Minibinder variants against a HypC/HybG/HupF family chaperone

The target is a bacterial hydrogenase formation chaperone of the HypC/HybG/HupF family.

Target sequence: MCLAIPGKIIETFDENGLKMGKIDYSGSVSKACLAYVPEADVGQYVIVHAGFAISVLDEEEAQKSLEAWDEITDKLREEGYEVENEPLSDKKKREQDQK

Starting binder sequence: SMYYDVERLKRQIPNVRTAQMRRILIEAADEFMRRAGEGASESQILDLIVNYAIRIFRAAEENAPTEDPEALDIDIFLAFEFLKDLYVIFVKHQ

Predicted starting complex, target first:
Amino acid sequence: MCLAIPGKIIETFDENGLKMGKIDYSGSVSKACLAYVPEADVGQYVIVHAGFAISVLDEEEAQKSLEAWDEITDKLREEGYEVENEPLSDKKKREQDQK
Amino acid sequence: SMYYDVERLKRQIPNVRTAQMRRILIEAADEFMRRAGEGASESQILDLIVNYAIRIFRAAEENAPTEDPEALDIDIFLAFEFLKDLYVIFVKHQ
């Protein structure tokens, strides 16, 4: 099971008419489509699912979310649940590629 | 206020298509408000959130045989975001 953590927008750009962002997850960078959150800009945080940013957070909200993630995932792992920082669909895709 | 923040968050529950998960989230919000209002500690709230997250995992397993896997994945994602946001709301108001 994957929980999304907020990522910081470090760059925005257009790709085929769609607003895109480079999103930094504490040193891990990936792209996401910002079309559903056109107000998002560099320095703000986003929650990404299936390659699309679905919400925008300010810095305080993002920090609290990261801290909450750490606490929740630690407890879930203690209960024997596998928790990852990426969507379940990406996990299934990765597992399929490995076969 | 915490009440306003939770009421705003509850507006997201209808986006979860799995009825069992919607009921779990409603219960979670109600129990969250009750425990927070009674002066629950951050650790107690975290335990509550984790217990409801486990219930979401189990609901997902129960619905997996009959639901579209992609739709179920979206529901799980939204449900976990909801539960995480309850915890964030609690911490914000301490």

All structures and effects described here are computed predictions, and none has been checked by experiment.

1. A53I/I74F/D85N in the starting binder is predicted to strengthen binding greatly. On helix 3, I53 offers target L76 a larger side chain than alanine does, and on helix 4, F74 brings an aromatic ring to an existing contact with target H49. Position 85 has no steady target contact either way, and binder I76 loses target M1. Fuller packing at 53 and 74 is a plausible cause, though no mutation is tested alone. This mutant becomes the parent, the best design so far, on which further mutations are made and judged.

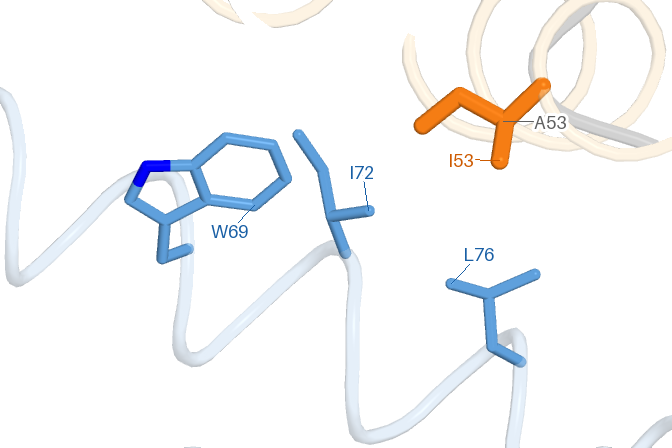
A53I beside target W69, I72 and L76, with the old side chain in gray, the new one in orange and target residues in blue. The close-ups each come from a single predicted structure, whose polar contacts are dashed; a bond that most other predictions lack is treated as absent in the text.

2. V50W/F77R/V88W has a strongly negative predicted effect. In the parent, V50 lies against target I72, K75 and L76, F77 rests on target A4, I47, H49 and I54, and V88 grazes target K64 and A68. The mutant cannot be placed reliably, so its contacts are unknown. A charge in the largely nonpolar site around 77 may be costly, as may two bulky tryptophans.

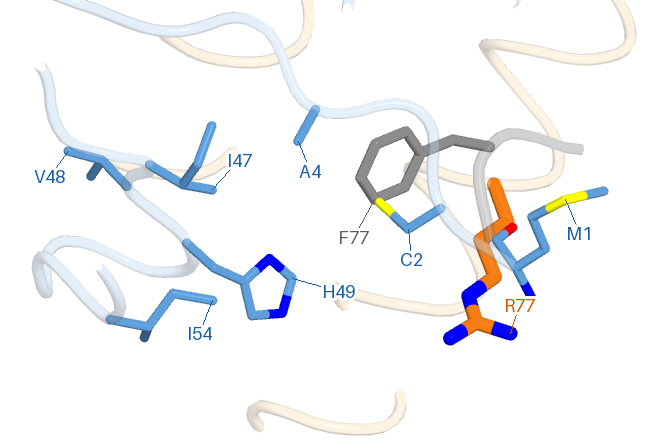
F77R among target residues including A4, I47, H49 and I54.

3. L46H/F77Y/E81W is expected to hurt binding badly. The parent's L46 contacts target E71, I72 and K75, while its E81 shares target I47 with F77. No dependable complex emerges for the mutant. Histidine may be too polar at 46, or two enlarged side chains may crowd each other near target I47.

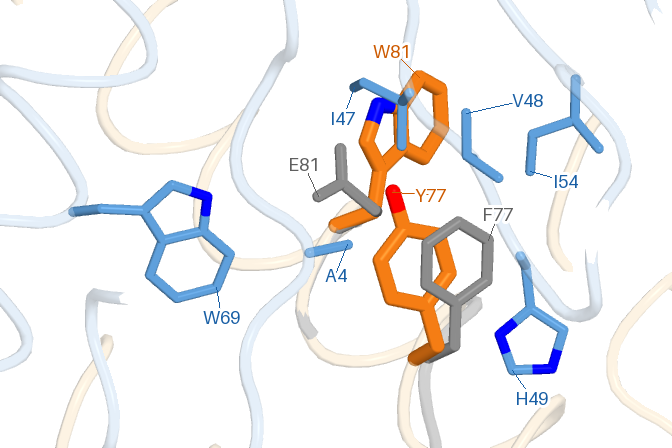
F77Y and E81W laid onto the parent's pose, near target I47, H49, I54 and W69.

4. For L46D/F77Y/K84L, predicted binding is much weaker. The parent's K84 hydrogen bonds to target S65 and lies along target A68, W69 and I72. Leucine cannot form that bond, and aspartate at 46 would bring a negative charge near target E71. Both explanations are inferred from the parent, since the mutant's placement is uncertain.

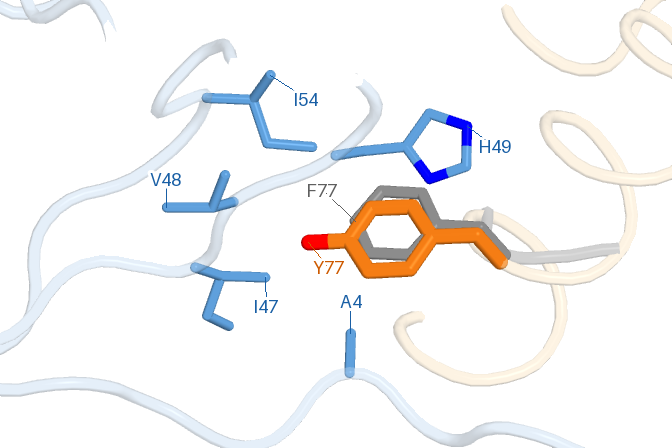
F77Y superimposed on the parent's pose, with target A4, I47, H49 and I54.

5. D47N/D73F/F80L is predicted to weaken binding. The salt bridge from binder D47 to target K75 becomes a hydrogen bond, and position 73 trades a hydrogen bond with target H49 for packing. Where F80 presses against target M1, L3 and W69, the smaller leucine only brushes target C2, L3 and W69. Any of these changes could contribute.

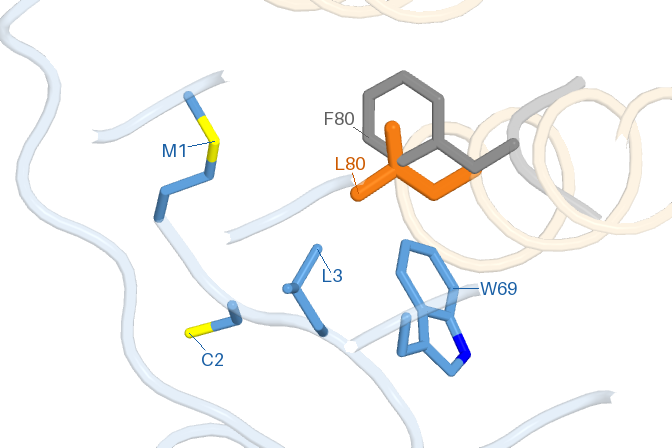
F80L with target M1, C2, L3 and W69.

6. I54K leaves predicted binding about the same. The binder's isoleucine contacts target L76 and Y81, whereas lysine keeps Y81, gives up L76 and forms a salt bridge with target E79. The charge pair appears to offset the lost hydrophobic contact, and the parent keeps I54.

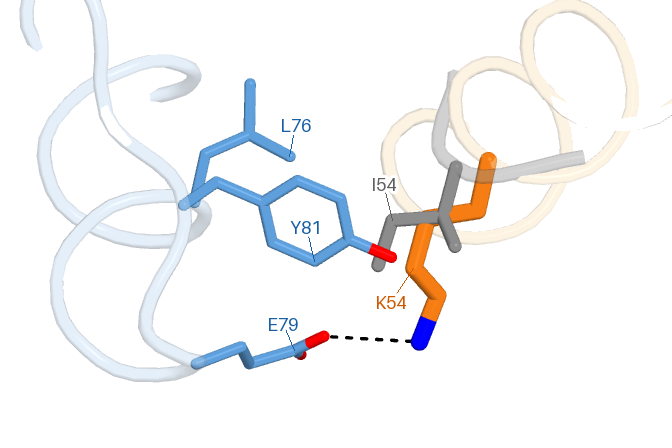
I54K beside target L76, E79 and Y81.

7. The predicted effect of I54P/F57H/F74I is strongly negative. P54 retains target Y81 but loses L76, H57 still meets target M1, and I74 only skims target H49. Binder F80 also loses target L3. Besides this thinner packing, proline lacks a backbone hydrogen bond donor and may distort helix 3.

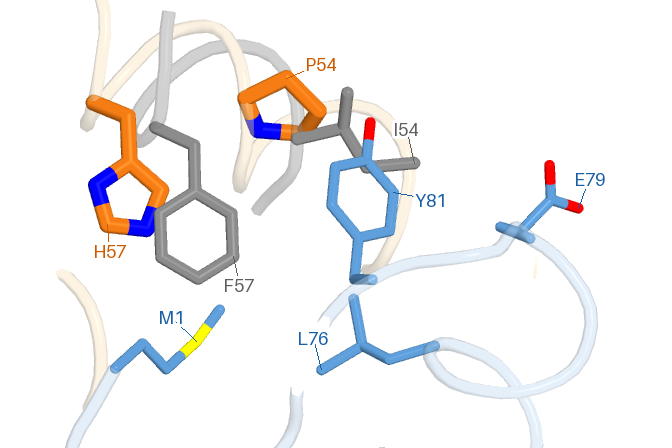
I54P and F57H with target M1, L76, E79 and Y81.

8. F77Y alone is expected to help. Tyrosine keeps target H49, leaves target A4, I47 and I54, touches target M1 and hydrogen bonds to the backbone of target C2. The whole binder shifts: its R8 forms a salt bridge with target E61 and its N15 bonds to the backbone of target Y36, although its D5 nears the like charge of E61. Binder F80 loses target L3, and K84 loses packing with target S65 and A68. The new polar contacts seem to outweigh these costs, and this mutant becomes the parent.

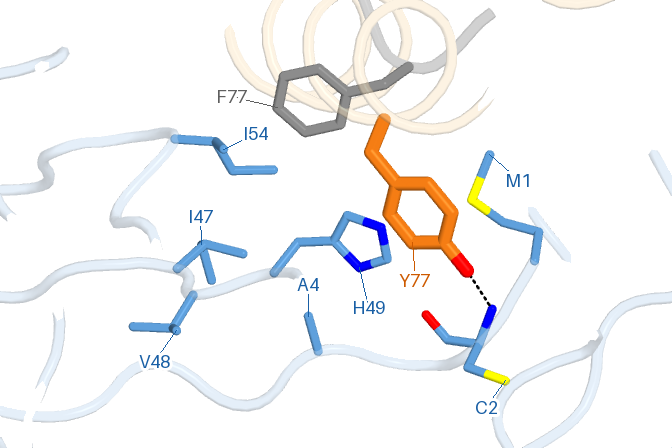
F77Y with target M1, C2, H49 and neighboring residues.

9. F57M/Y77F/K92D has a positive predicted effect. The pose shifts again, and the restored F77 returns to target A4, I47, H49 and I54. M57 contacts target M1, where the parent's F57 meets target L76 and Y81. D92 forms a salt bridge with target K64, replacing those from K92 to target D58 and E61. Binder I49, I54 and F80 gain target I72, L76 and L3 respectively, while the contacts of binder D5, R8 and N15 disappear. Recovered hydrophobic packing may explain the gain, but no single mutation can take the credit. All three pass into the new parent.

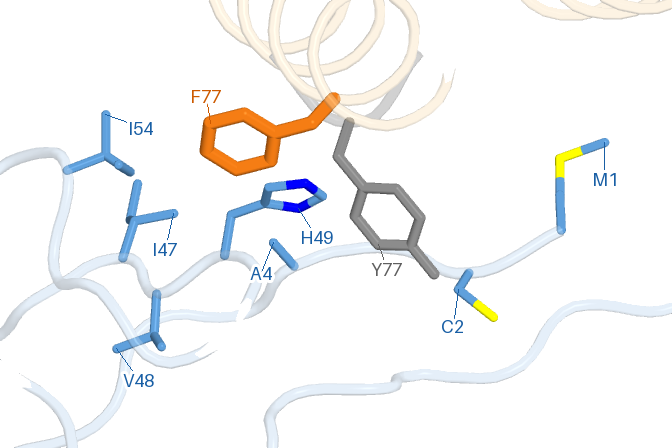
Y77F with target A4, I47, H49, I54 and neighboring residues.

10. F77I is predicted to weaken binding. Isoleucine holds target A4 and H49 but misses target I47 and I54. Binder E81 also loses target I47, though F80 gains target W69. Hydrophobicity alone seems insufficient here, probably because a broad ring spans more of the target's strands.

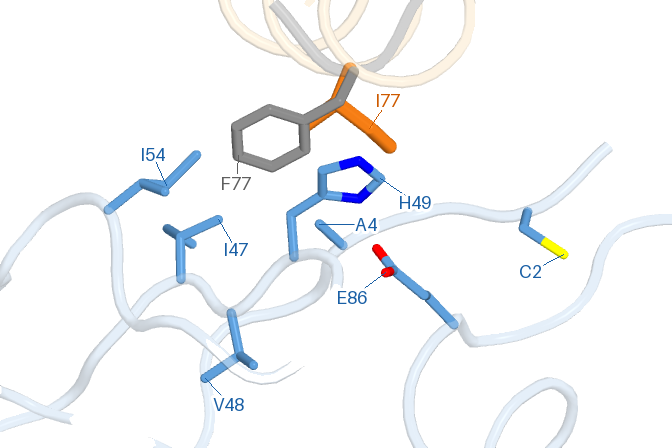
F77I facing target A4, I47, H49 and I54.

11. With L46R/F77K/K84A, predicted binding falls sharply. There is no trustworthy pose to inspect. Judging from the parent, positive charges replace hydrophobic groups beside target I72 and I47, and alanine at 84 can supply neither the hydrogen bond to target S65 nor lysine's long packing surface.

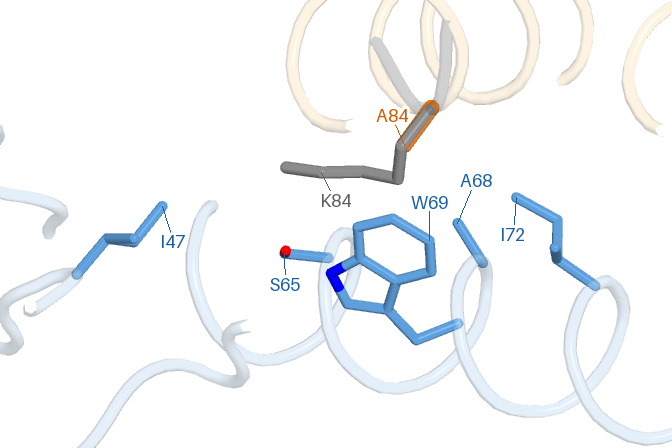
K84A laid onto the parent's pose, near target S65, A68, W69 and I72.

12. I54V/F77Q/E81L is expected to hurt a great deal. V54 loses target L76, and Q77 keeps H49 but loses target A4, I47 and I54, bonding instead to the backbone of target C2. Binder L81 retains target I47, and both it and F74 pick up target I54. These additions apparently cannot make up for the packing lost at binder positions 54 and 77.

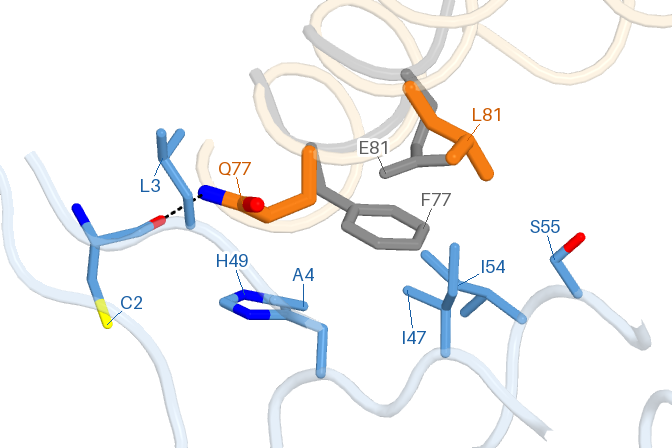
F77Q and E81L with target C2, A4, I47, H49 and I54.

13. F77Y, made on the current parent, has a negative predicted effect. Tyrosine now touches the same target residues as phenylalanine, without the bond to target C2 seen in mutant 8, and binder E81 loses target I47. Its hydroxyl may be paying to leave water without finding a partner. The same mutation can thus act in opposite directions in different backgrounds.

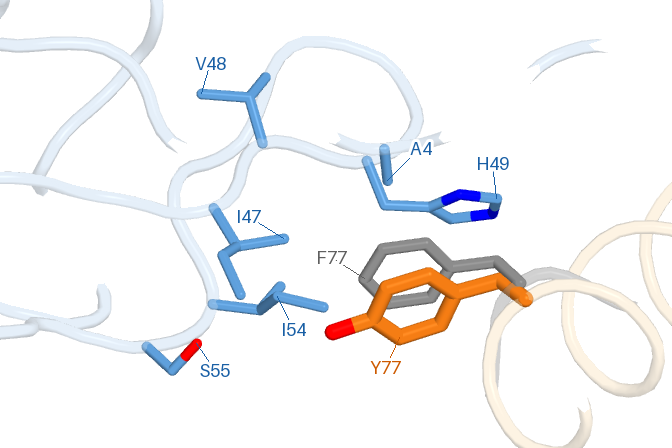
F77Y against target A4, I47, H49 and I54.

14. F77V/K84Y/V88Q is predicted to weaken binding severely. The modelled complex is too uncertain to yield contacts. Valine probably covers too little of the site around target I47 and H49, and a rigid tyrosine may fit poorly where K84 reaches target S65. Glutamine also makes position 88, next to target K64, more polar.

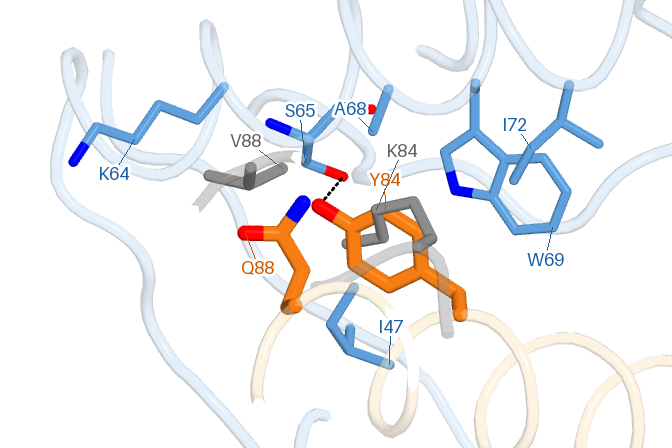
K84Y and V88Q near target K64, S65, A68, W69 and I72.

15. L46E/F77E/D92Y carries a large negative predicted effect. Again the binder has no reliable placement. In the parent's arrangement, E46 would sit near the like charge of target E71, E77 would face a mostly nonpolar surface, and Y92 would forfeit the salt bridge to target K64.

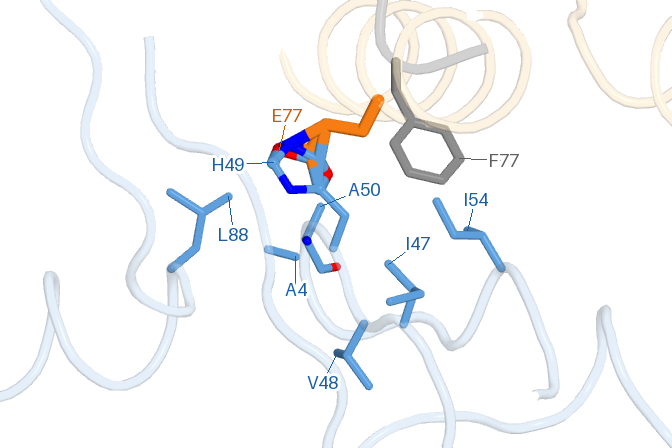
F77E among target residues including A4, I47, H49 and I54.

16. Q44E/I54K/D73E is expected to hurt. Position 44 has no consistent target contact before or after, and K54 again exchanges target L76 for a salt bridge to target E79. E73 meets target H49 more fully, while binder E81 loses target I47. Since I54K alone is neutral in an earlier parent, the contacts do not clearly explain the decline.

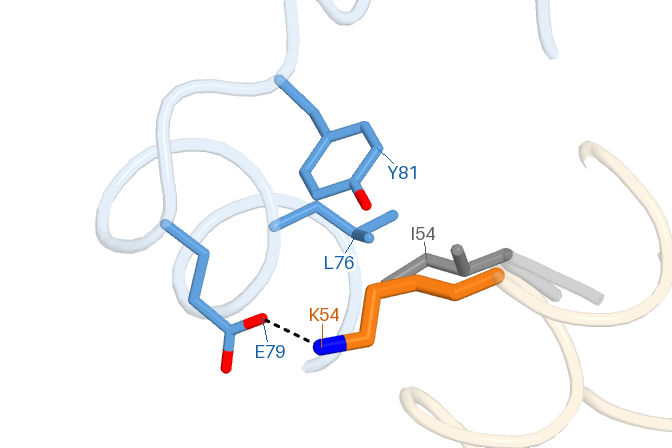
I54K with target L76, E79 and Y81.

17. V50Y makes essentially no predicted difference. Tyrosine keeps target K75 and L76, leaves I72 and extends to target E79 and Y81, while binder I53 and I54 both lose target L76. The larger ring seems merely to redistribute packing, so V50 stays.

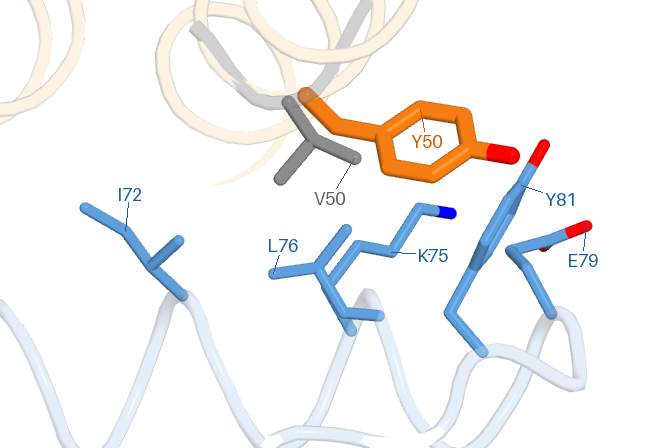
V50Y beside target I72, K75, L76, E79 and Y81.

The best design overall is mutant 9, which carries A53I/F57M/I74F/D85N/K92D relative to the start. It is predicted to bind far more strongly than the starting binder, and its interface is modelled with confidence.

Final binder sequence: SMYYDVERLKRQIPNVRTAQMRRILIEAADEFMRRAGEGASESQILDLIVNYIIRIMRAAEENAPTEDPEALDFDIFLAFEFLKNLYVIFVDHQ

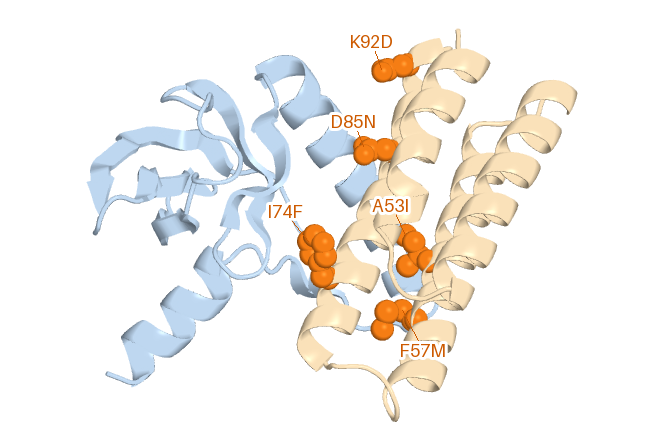
The final complex, with the target in pale blue, the binder in pale orange and side chains that differ from the start as orange spheres.

The predictions favor a binder that covers two largely hydrophobic surfaces. On binder helix 3, aliphatic side chains at 46, 49, 50, 53 and 54 cover the region around target I72 and L76, and M57 meets target M1. On helix 4, aromatic rings suit the target's strands: F74 on target H49, F80 on target M1 and L3, and F77 across target A4, I47, H49 and I54. The evidence is most direct at 77, where phenylalanine beats both isoleucine and tyrosine in the final background. Tyrosine is favored only in a shifted pose where it gains a hydrogen bond.

Around this core, the favored design pairs binder D47 with target K75, D92 with target K64, and the long side chain of K84 with target S65. Lysine at 54 and tyrosine at 50 are each tolerated alone, without predicted gain. The predictions argue against charged or smaller residues at 77, polar or charged residues at 46, replacing K84, shrinking F80 and placing proline in helix 3, although most of these warnings rest on mutants with several simultaneous changes.